Side-chain swaps in a minibinder against PhnB

The surface we are looking at belongs to PhnB, a putative glyoxalase superfamily protein. It is a patch of strands, where methionines and a valine lie among aromatic and charged side chains, bordered by loops that include the N-terminal segment. A 65-residue minibinder covers it with its first two helices and the loop between them.

The target sequence: MNLPNGYQQVMPYLIVPRAAAFMAFVQTVFGATERMKVMRDESLIMHAELQIGGSVIMLADATEEYQQQNAGLFICVENCDETYKIAMDNGAECVMEPVNQDYGRSAGIIDPFGNTWWVTSDVK

The starting binder: SMSIEELIQKIEQVVKEKNYPGEALGVVYFRIQQILEDGSLSEEEVKERLEKIIENLEEGKPYAN

This is the structural model for those sequences.
Amino acid sequence: MNLPNGYQQVMPYLIVPRAAAFMAFVQTVFGATERMKVMRDESLIMHAELQIGGSVIMLADATEEYQQQNAGLFICVENCDETYKIAMDNGAECVMEPVNQDYGRSAGIIDPFGNTWWVTSDVK
Amino acid sequence: SMSIEELIQKIEQVVKEKNYPGEALGVVYFRIQQILEDGSLSEEEVKERLEKIIENLEEGKPYAN
Repeated sequence: MNLPNGYQQVMPYLIVPRAAAFMAFVQTVFGATERMKVMRDESLIMHAELQIGGSVIMLADATEEYQQQNAGLFICVENCDETYKIAMDNGAECVMEPVNQDYGRSAGIIDPFGNTWWVTSDVK
Repeated sequence: SMSIEELIQKIEQVVKEKNYPGEALGVVYFRIQQILEDGSLSEEEVKERLEKIIENLEEGKPYAN
């Protein structure tokens, strides 16, 4: 199977409340860019895709018929402390403050939309 | 007589009218991107493939190819 440019063999599909705000959070905190967005109506997203570096995540607004489906995501970033701070400034809740581990510097946050992000960078 | 752009706009219109789940649109747009990136297809073949997507969507078959 030929994968389209920018797609990976496994891509998370998230169904979240307030998907437009979720897209803004991921863009602000993780430097994502919008690949595409199709609206269901004036306010609800039917399908959207975000590019984060070499990876794509997909998403839609939760509805009564298509209910919320969250994920736990592991993300590698340039600076764990900086990303953690930006996440907290944008409404995330702490799971684990930035701390050095054998494998790198890691933090954990829960975004305002119900997803857990494990954020890792090189030790500083 | 429809252009590739017009066919894609028609696909989006049908998707909205049929109120498909987001995951179904993921499949449709994945296939659209495959078609547009396939250097072996002529413009006529691209249009044919897009028209088939429209037909399937109108029949309630978003996963058909």

The structures and binding effects, however plausible, are only predictions, not measurements. Each variant is made from, and compared with, the best design so far, which we call the parent. Residues are the binder's unless identified as the target's.

1. We begin on helix 2, with tryptophan in place of Phe30 and histidine in place of Glu37. This variant is expected to be a much weaker binder. In the parent, Phe30 nestles against target Met1, Leu3, Pro4, Tyr7 and Met11, while Glu37 hydrogen-bonds to the backbone of target Asn5. The variant cannot be placed reliably, and we cannot separate the two swaps.

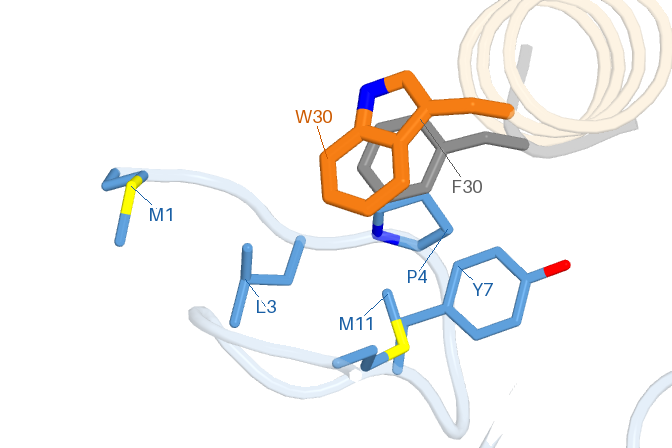
Tryptophan (new, orange) in place of Phe30 (old, gray), with target Met1, Leu3, Pro4, Tyr7 and Met11 in blue. Here and below, any dashes link polar atoms that lie close in one sampled model; a bond that most other predictions lack is treated as absent in the text.

2. Next come tyrosine in place of Val15, on helix 1, and glutamine in place of Glu23, on helix 2. We expect a weaker binder. The original residues rest on target Met46 and Tyr13, respectively. Without a trustworthy model of the new complex, what becomes of those contacts is unknown.

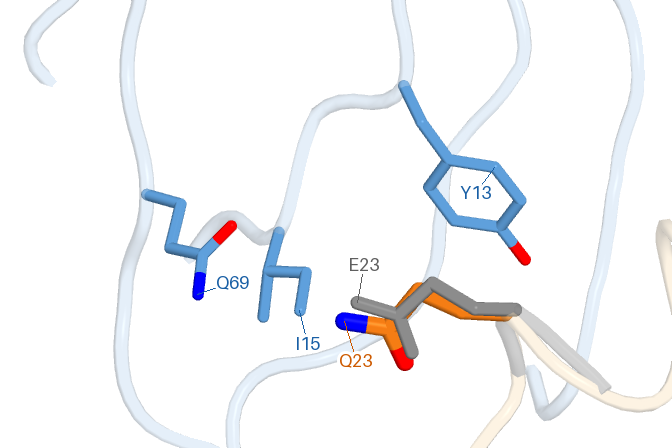
Glutamine in place of Glu23, near target Tyr13, Ile15 and Gln69.

3. With tyrosine in place of Glu12, on helix 1, the design is expected to be a much stronger binder. The glutamate has no lasting contact, whereas the ring lies against target Val38, plausibly burying more nonpolar surface. Elsewhere, Asn19 gains a hydrogen bond to target Glu65, Tyr29 trades target Val38 for Glu49, and Gln33 loses its bond to target Arg35. This becomes the parent.

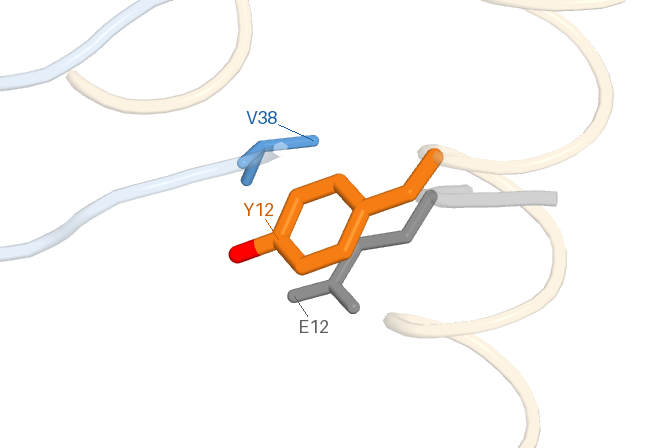
Tyrosine in place of Glu12, beside target Val38.

4. Tryptophan in place of Leu25, on helix 2, is expected to make a far weaker binder. Leucine sits among target Val38, Met46 and His47; tryptophan reaches target Met36 but leaves Met46. New hydrogen bonds appear elsewhere, yet the indole is probably too bulky for this site.

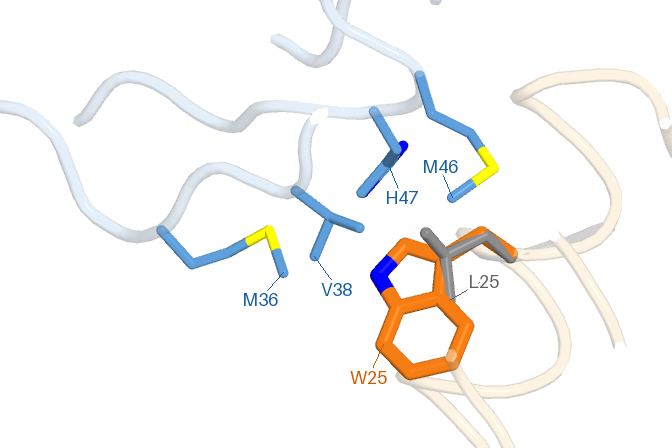
Tryptophan in place of Leu25, with target Met36, Val38, Met46 and His47.

5. Now take arginine in place of both Tyr12 and helix 2's Tyr29. A much weaker binder is expected. Arg29 keeps contact with target Met36 and forms a salt bridge with target Glu49, but Arg12 lets go of target Val38. An added charge pair apparently cannot make up for removing both rings.

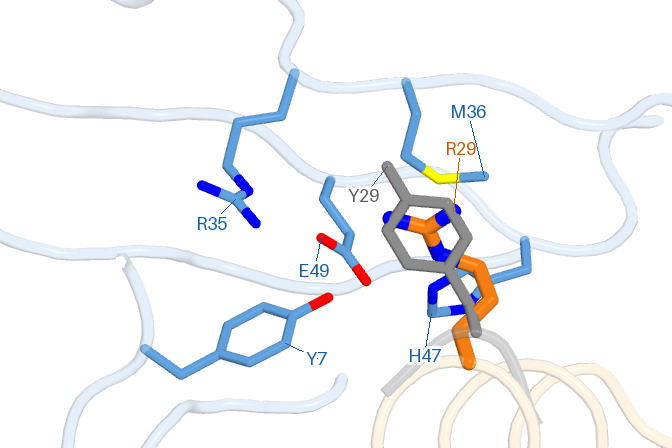
Arginine in place of Tyr29, near target Arg35, Met36 and Glu49.

6. This variant has arginine in place of Lys16, on helix 1, and alanine in place of Leu57, on helix 3. It is expected to be a stronger binder. Arginine lies along target Arg40, as lysine does, and adds a hydrogen bond to the backbone of target Met39. That bond may help, though we cannot rule out position 57, which has no steady contact either way. Both swaps carry forward.

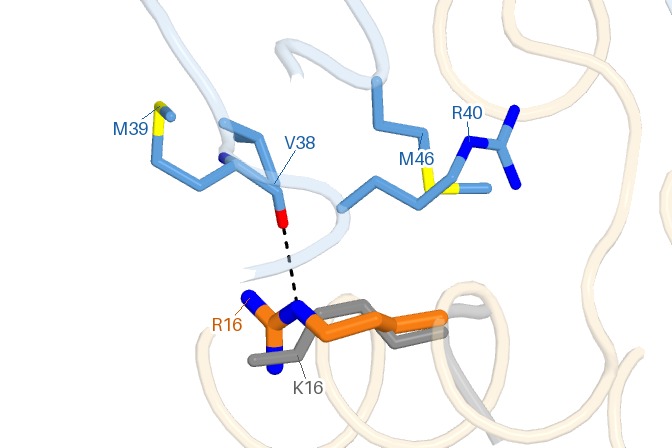
Arginine in place of Lys16, beside target Met39 and Arg40.

7. In the connecting loop, tryptophan in place of Tyr20 is expected to give a comparable binder. Either residue hydrogen-bonds to target Arg40 through its own backbone, which may be why the choice of ring matters little. The parent keeps tyrosine.

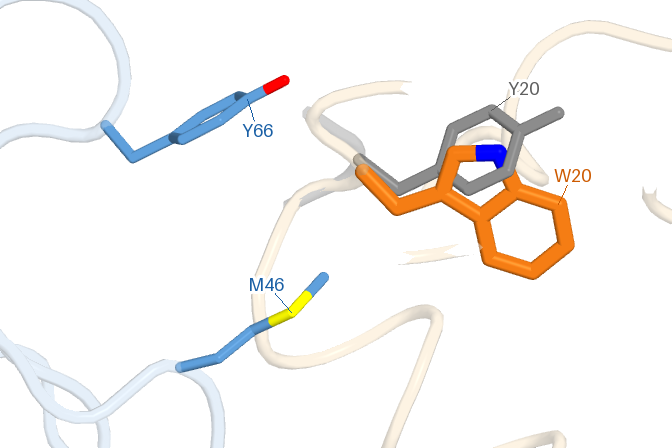
Tryptophan in place of Tyr20, with target Met46 and Tyr66.

8. With phenylalanine in place of Leu25 and methionine in place of Tyr29, we expect a much weaker binder. Phenylalanine retains leucine's neighbours, while methionine holds target Met36 but loses target Tyr7 and Glu49. Crowding at 25, thinner packing at 29, or both could be responsible.

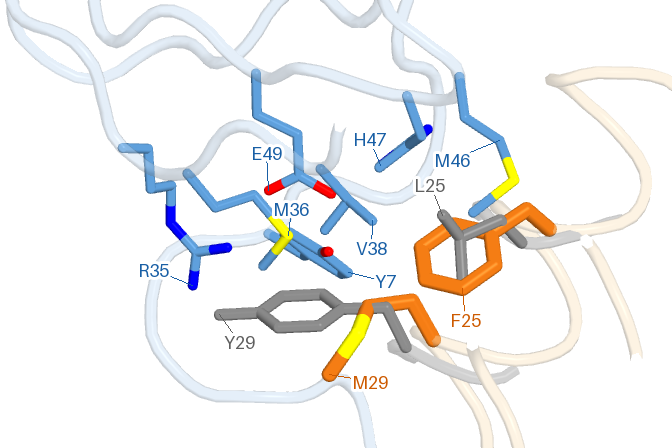
Phenylalanine in place of Leu25 and methionine in place of Tyr29, with target Tyr7, Met36, Val38, Met46 and Glu49.

9. Serine in place of Gly22, early in helix 2, is expected to yield a weaker binder. It keeps the backbone hydrogen bond to target Tyr13, touches that residue, and adds bonds to target Arg40 and the backbone of target Met46. These gains do not explain the result; perhaps so close an approach suits glycine.

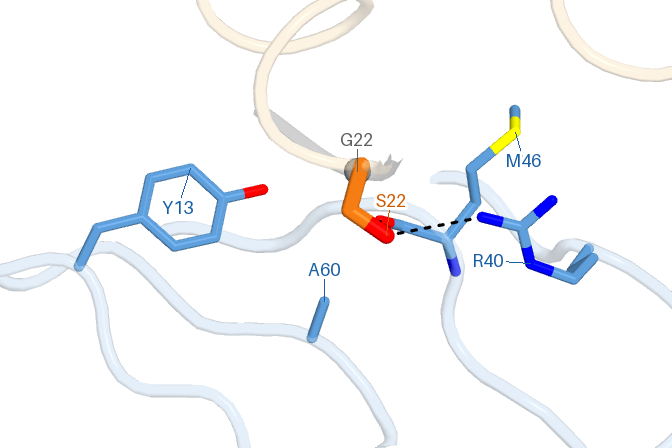
Serine in place of Gly22, among target Tyr13, Arg40, Met46 and Ala60.

10. Here we have tyrosine in place of Leu25 and tryptophan in place of Phe30. The expectation is a far weaker binder. No dependable arrangement of the complex emerges. Both swaps enlarge side chains already fitted against the target, and each position has taken a larger ring in an earlier losing variant, so overcrowding is a reasonable guess.

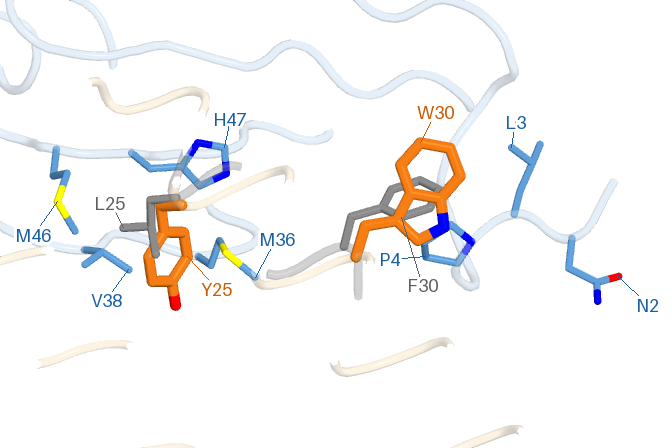
Tyrosine in place of Leu25 and tryptophan in place of Phe30, with target Leu3, Pro4, Val38 and Met46.

11. Aspartate in place of Phe30, on its own, is expected to produce a much weaker binder. Its position on the target is uncertain. A short, charged side chain is presumably a poor substitute for a ring against the largely nonpolar target Met1, Leu3, Pro4 and Tyr7.

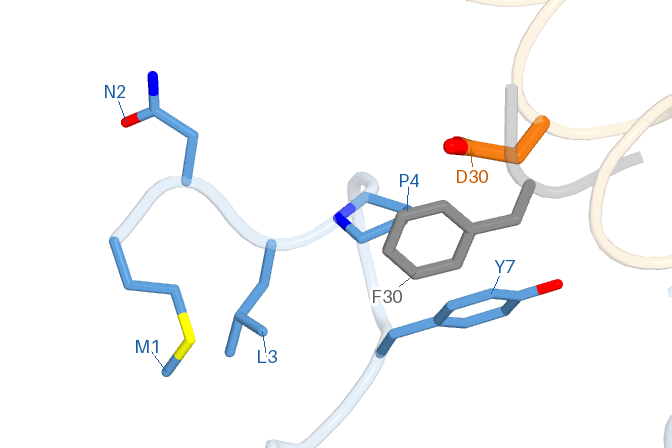
Aspartate in place of Phe30, near target Met1, Leu3, Pro4 and Tyr7.

12. Back on helix 1, consider tryptophan in place of Arg16. We expect a much weaker binder. Tryptophan still leans on target Arg40, bonding to its backbone instead of target Met39's. However, Tyr12 leaves target Val38 and Asn19 loses its backbone bond to target Tyr66, suggesting that the large ring unsettles its neighbours.

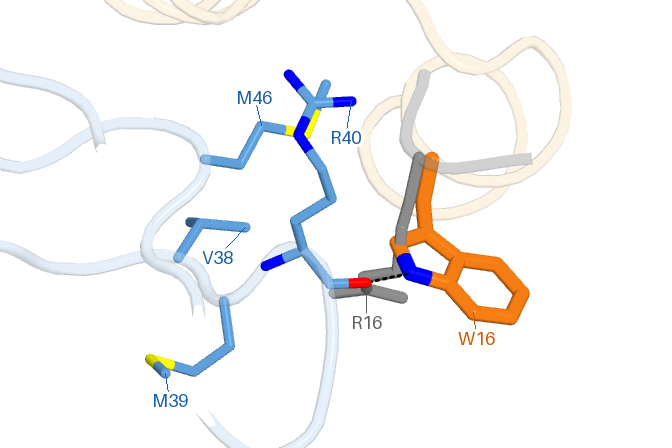
Tryptophan in place of Arg16, with target Val38, Met39, Arg40 and Met46.

13. With phenylalanine in place of Tyr29, the binder is expected to be about as strong. The ring stays on target Met36 and Glu49 but leaves target Tyr7, while Gln33 gains hydrogen bonds to that tyrosine and target Arg35. The hydroxyl therefore seems dispensable. The parent is unchanged.

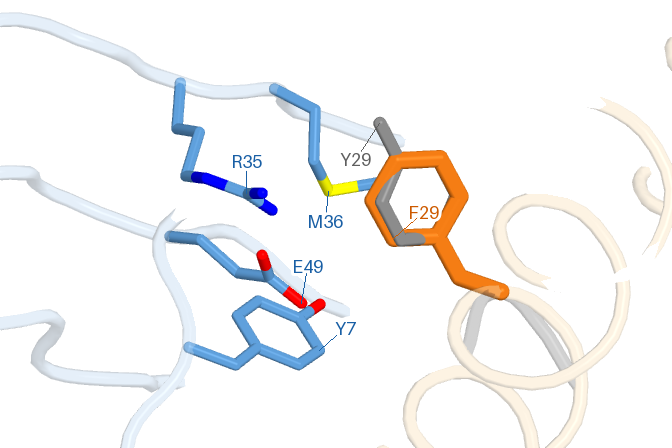
Phenylalanine in place of Tyr29, among target Tyr7, Arg35, Met36 and Glu49.

14. Glutamine in place of both Tyr12 and Tyr29 is expected to make a weaker binder. The glutamines still reach target Val38 and Met36, respectively, but position 29 loses target Tyr7 and Glu49. Flexible amides probably cover this surface less well than rings, though each swap's share is unknown.

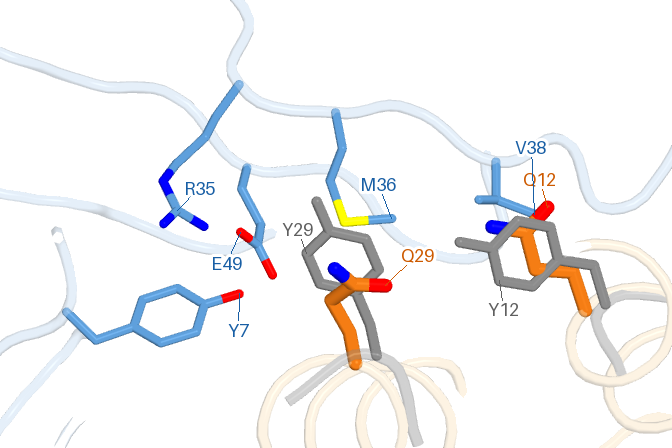
Glutamine in place of Tyr12 and Tyr29, with target Tyr7, Met36, Val38 and Glu49.

15. Now we have serine in place of Val15 and, in the loop, tryptophan in place of Pro21. A far weaker binder is expected. Serine only grazes target Met46, while tryptophan extends beyond proline's partner, target Tyr66, to target residues including Arg40, Ile45 and Met46. Meanwhile, Asn19 and Glu23 lose backbone bonds to target Tyr66 and Tyr13, so the wider contact may cost the loop its fit.

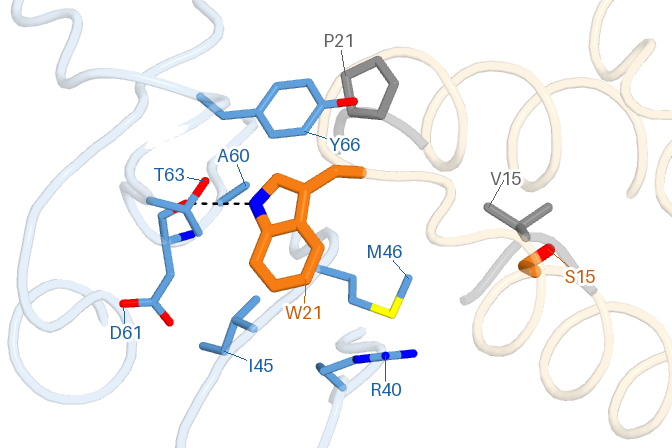
Serine in place of Val15 and tryptophan in place of Pro21, with target Arg40, Met46, Asp61 and Tyr66.

16. Isoleucine in place of Arg16, with methionine in place of Phe30, is expected to give a similarly strong binder. Isoleucine gives up the bond to target Met39 but touches target Met46 as well as Arg40. Methionine keeps phenylalanine's partners except target Leu3. The swaps could be neutral or could offset each other, and the parent stays.

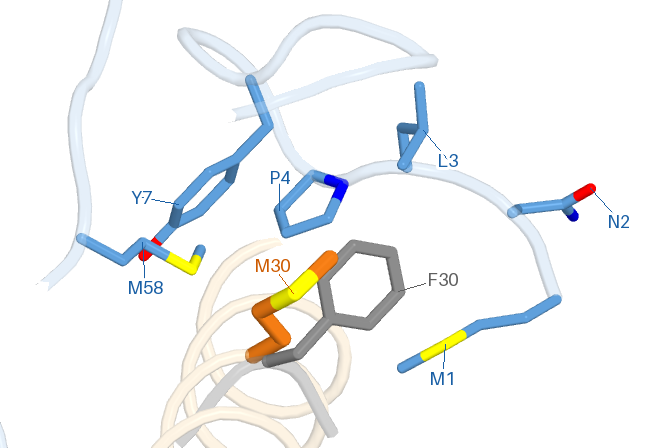
Methionine in place of Phe30, near target Met1, Leu3, Pro4 and Tyr7.

17. This variant pairs isoleucine in place of Arg16 with alanine in place of Val28, on helix 2. It is expected to be a stronger binder. Isoleucine meets target Arg40 and takes over target Met46 from Val15, while Gln33 gains hydrogen bonds to target Tyr7 and Arg35. Neither residue at 28 has a persistent target contact, so any effect there is probably indirect. The pair shares the credit and passes into the parent.

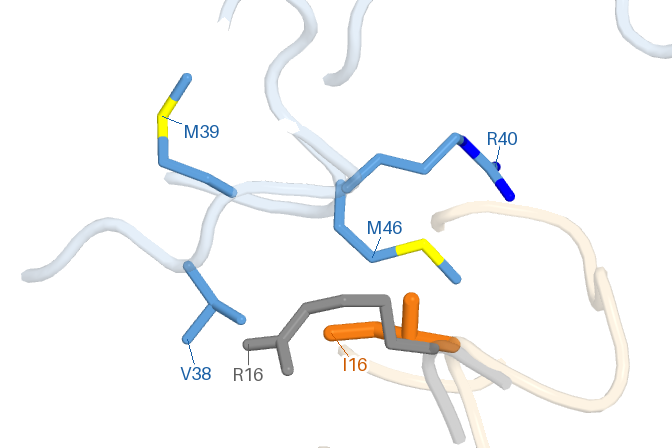
Isoleucine in place of Arg16, with target Met39, Arg40 and Met46.

18. With isoleucine in place of Pro21 and tyrosine in place of Glu23, we expect a weaker binder. Contacts with target Tyr66 and Tyr13 persist, and Ile21 even adds a backbone bond to the former, so they offer no explanation. Losing proline's rigidity is one possibility.

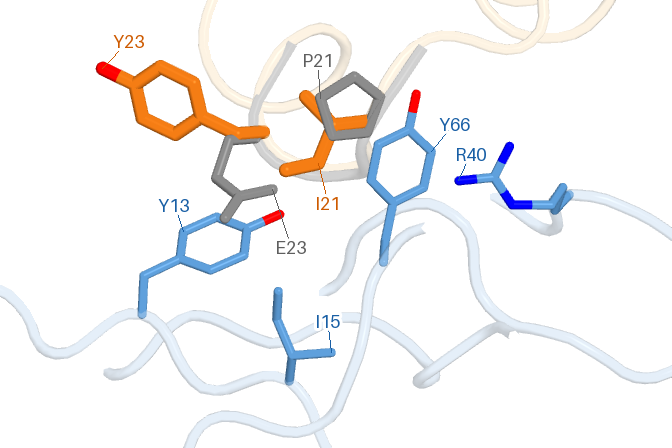
Isoleucine in place of Pro21 and tyrosine in place of Glu23, near target Tyr13 and Tyr66.

19. Leucine in place of Ile16, together with serine in place of Glu37, is expected to give a weaker binder. Leucine preserves the contacts with target Arg40 and Met46. Serine merely brushes target Asn2, losing glutamate's hold on target Pro4 and Asn5. That loss is the likelier cause, although neither swap is tested alone.

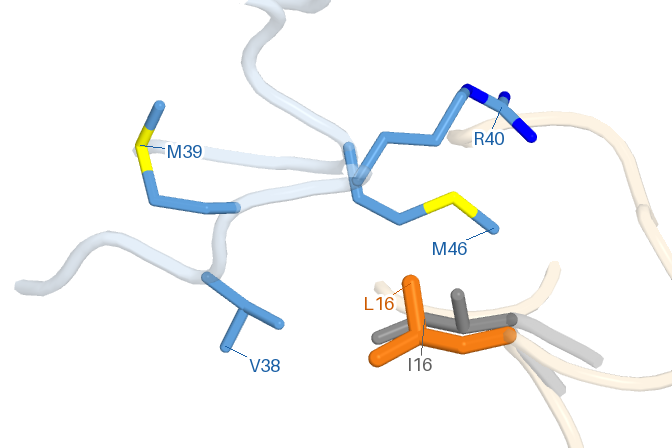
Leucine in place of Ile16, beside target Arg40 and Met46.

The best design overall is variant 17, which differs from the start by Tyr12, Ile16, Ala28 and Ala57. It is expected to be a much stronger binder than the starting design, and its interface is modelled with confidence.

Its sequence: SMSIEELIQKIYQVVIEKNYPGEALGVAYFRIQQILEDGSLSEEEVKERLEKIIENAEEGKPYAN

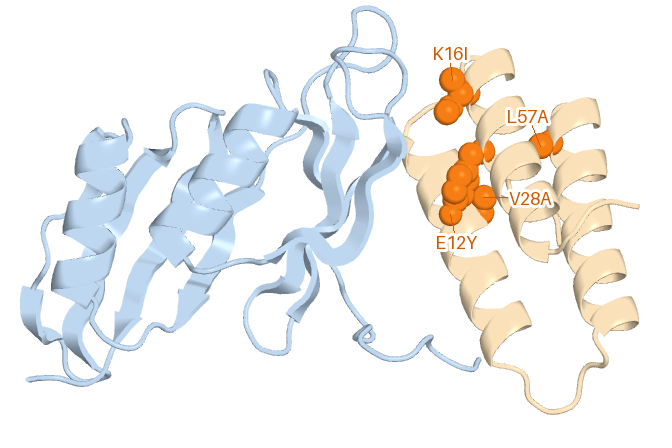
The whole final complex, with the target pale blue, the binder pale orange and the side chains that differ from the start as orange spheres.

So what does this target want? Over its strands, the predictions favor tyrosine at binder position 12 against target Val38, leucine at 25 among target Val38, Met46 and His47, and tyrosine or phenylalanine at 29 against target Met36 and Glu49. At 16, beside target Arg40, they accept arginine or isoleucine, with isoleucine ranking best alongside Ala28.

At the target's N-terminal segment, they favor a nonpolar residue at 30, phenylalanine or possibly methionine, with Gln33, Gln34 and Glu37 supplying hydrogen bonds. Around the binder's loop, they favor keeping Pro21 and Gly22, along with the backbone bonds to target Tyr13, Arg40 and Tyr66.

They argue against tryptophan at 16 or 25, aspartate at 30 and serine at 22, and, from paired swaps only, against tryptophan at 30 or removing the rings at 12 and 29. On this surface, the predictions appear to favor side chains that fit over those that simply add contacts.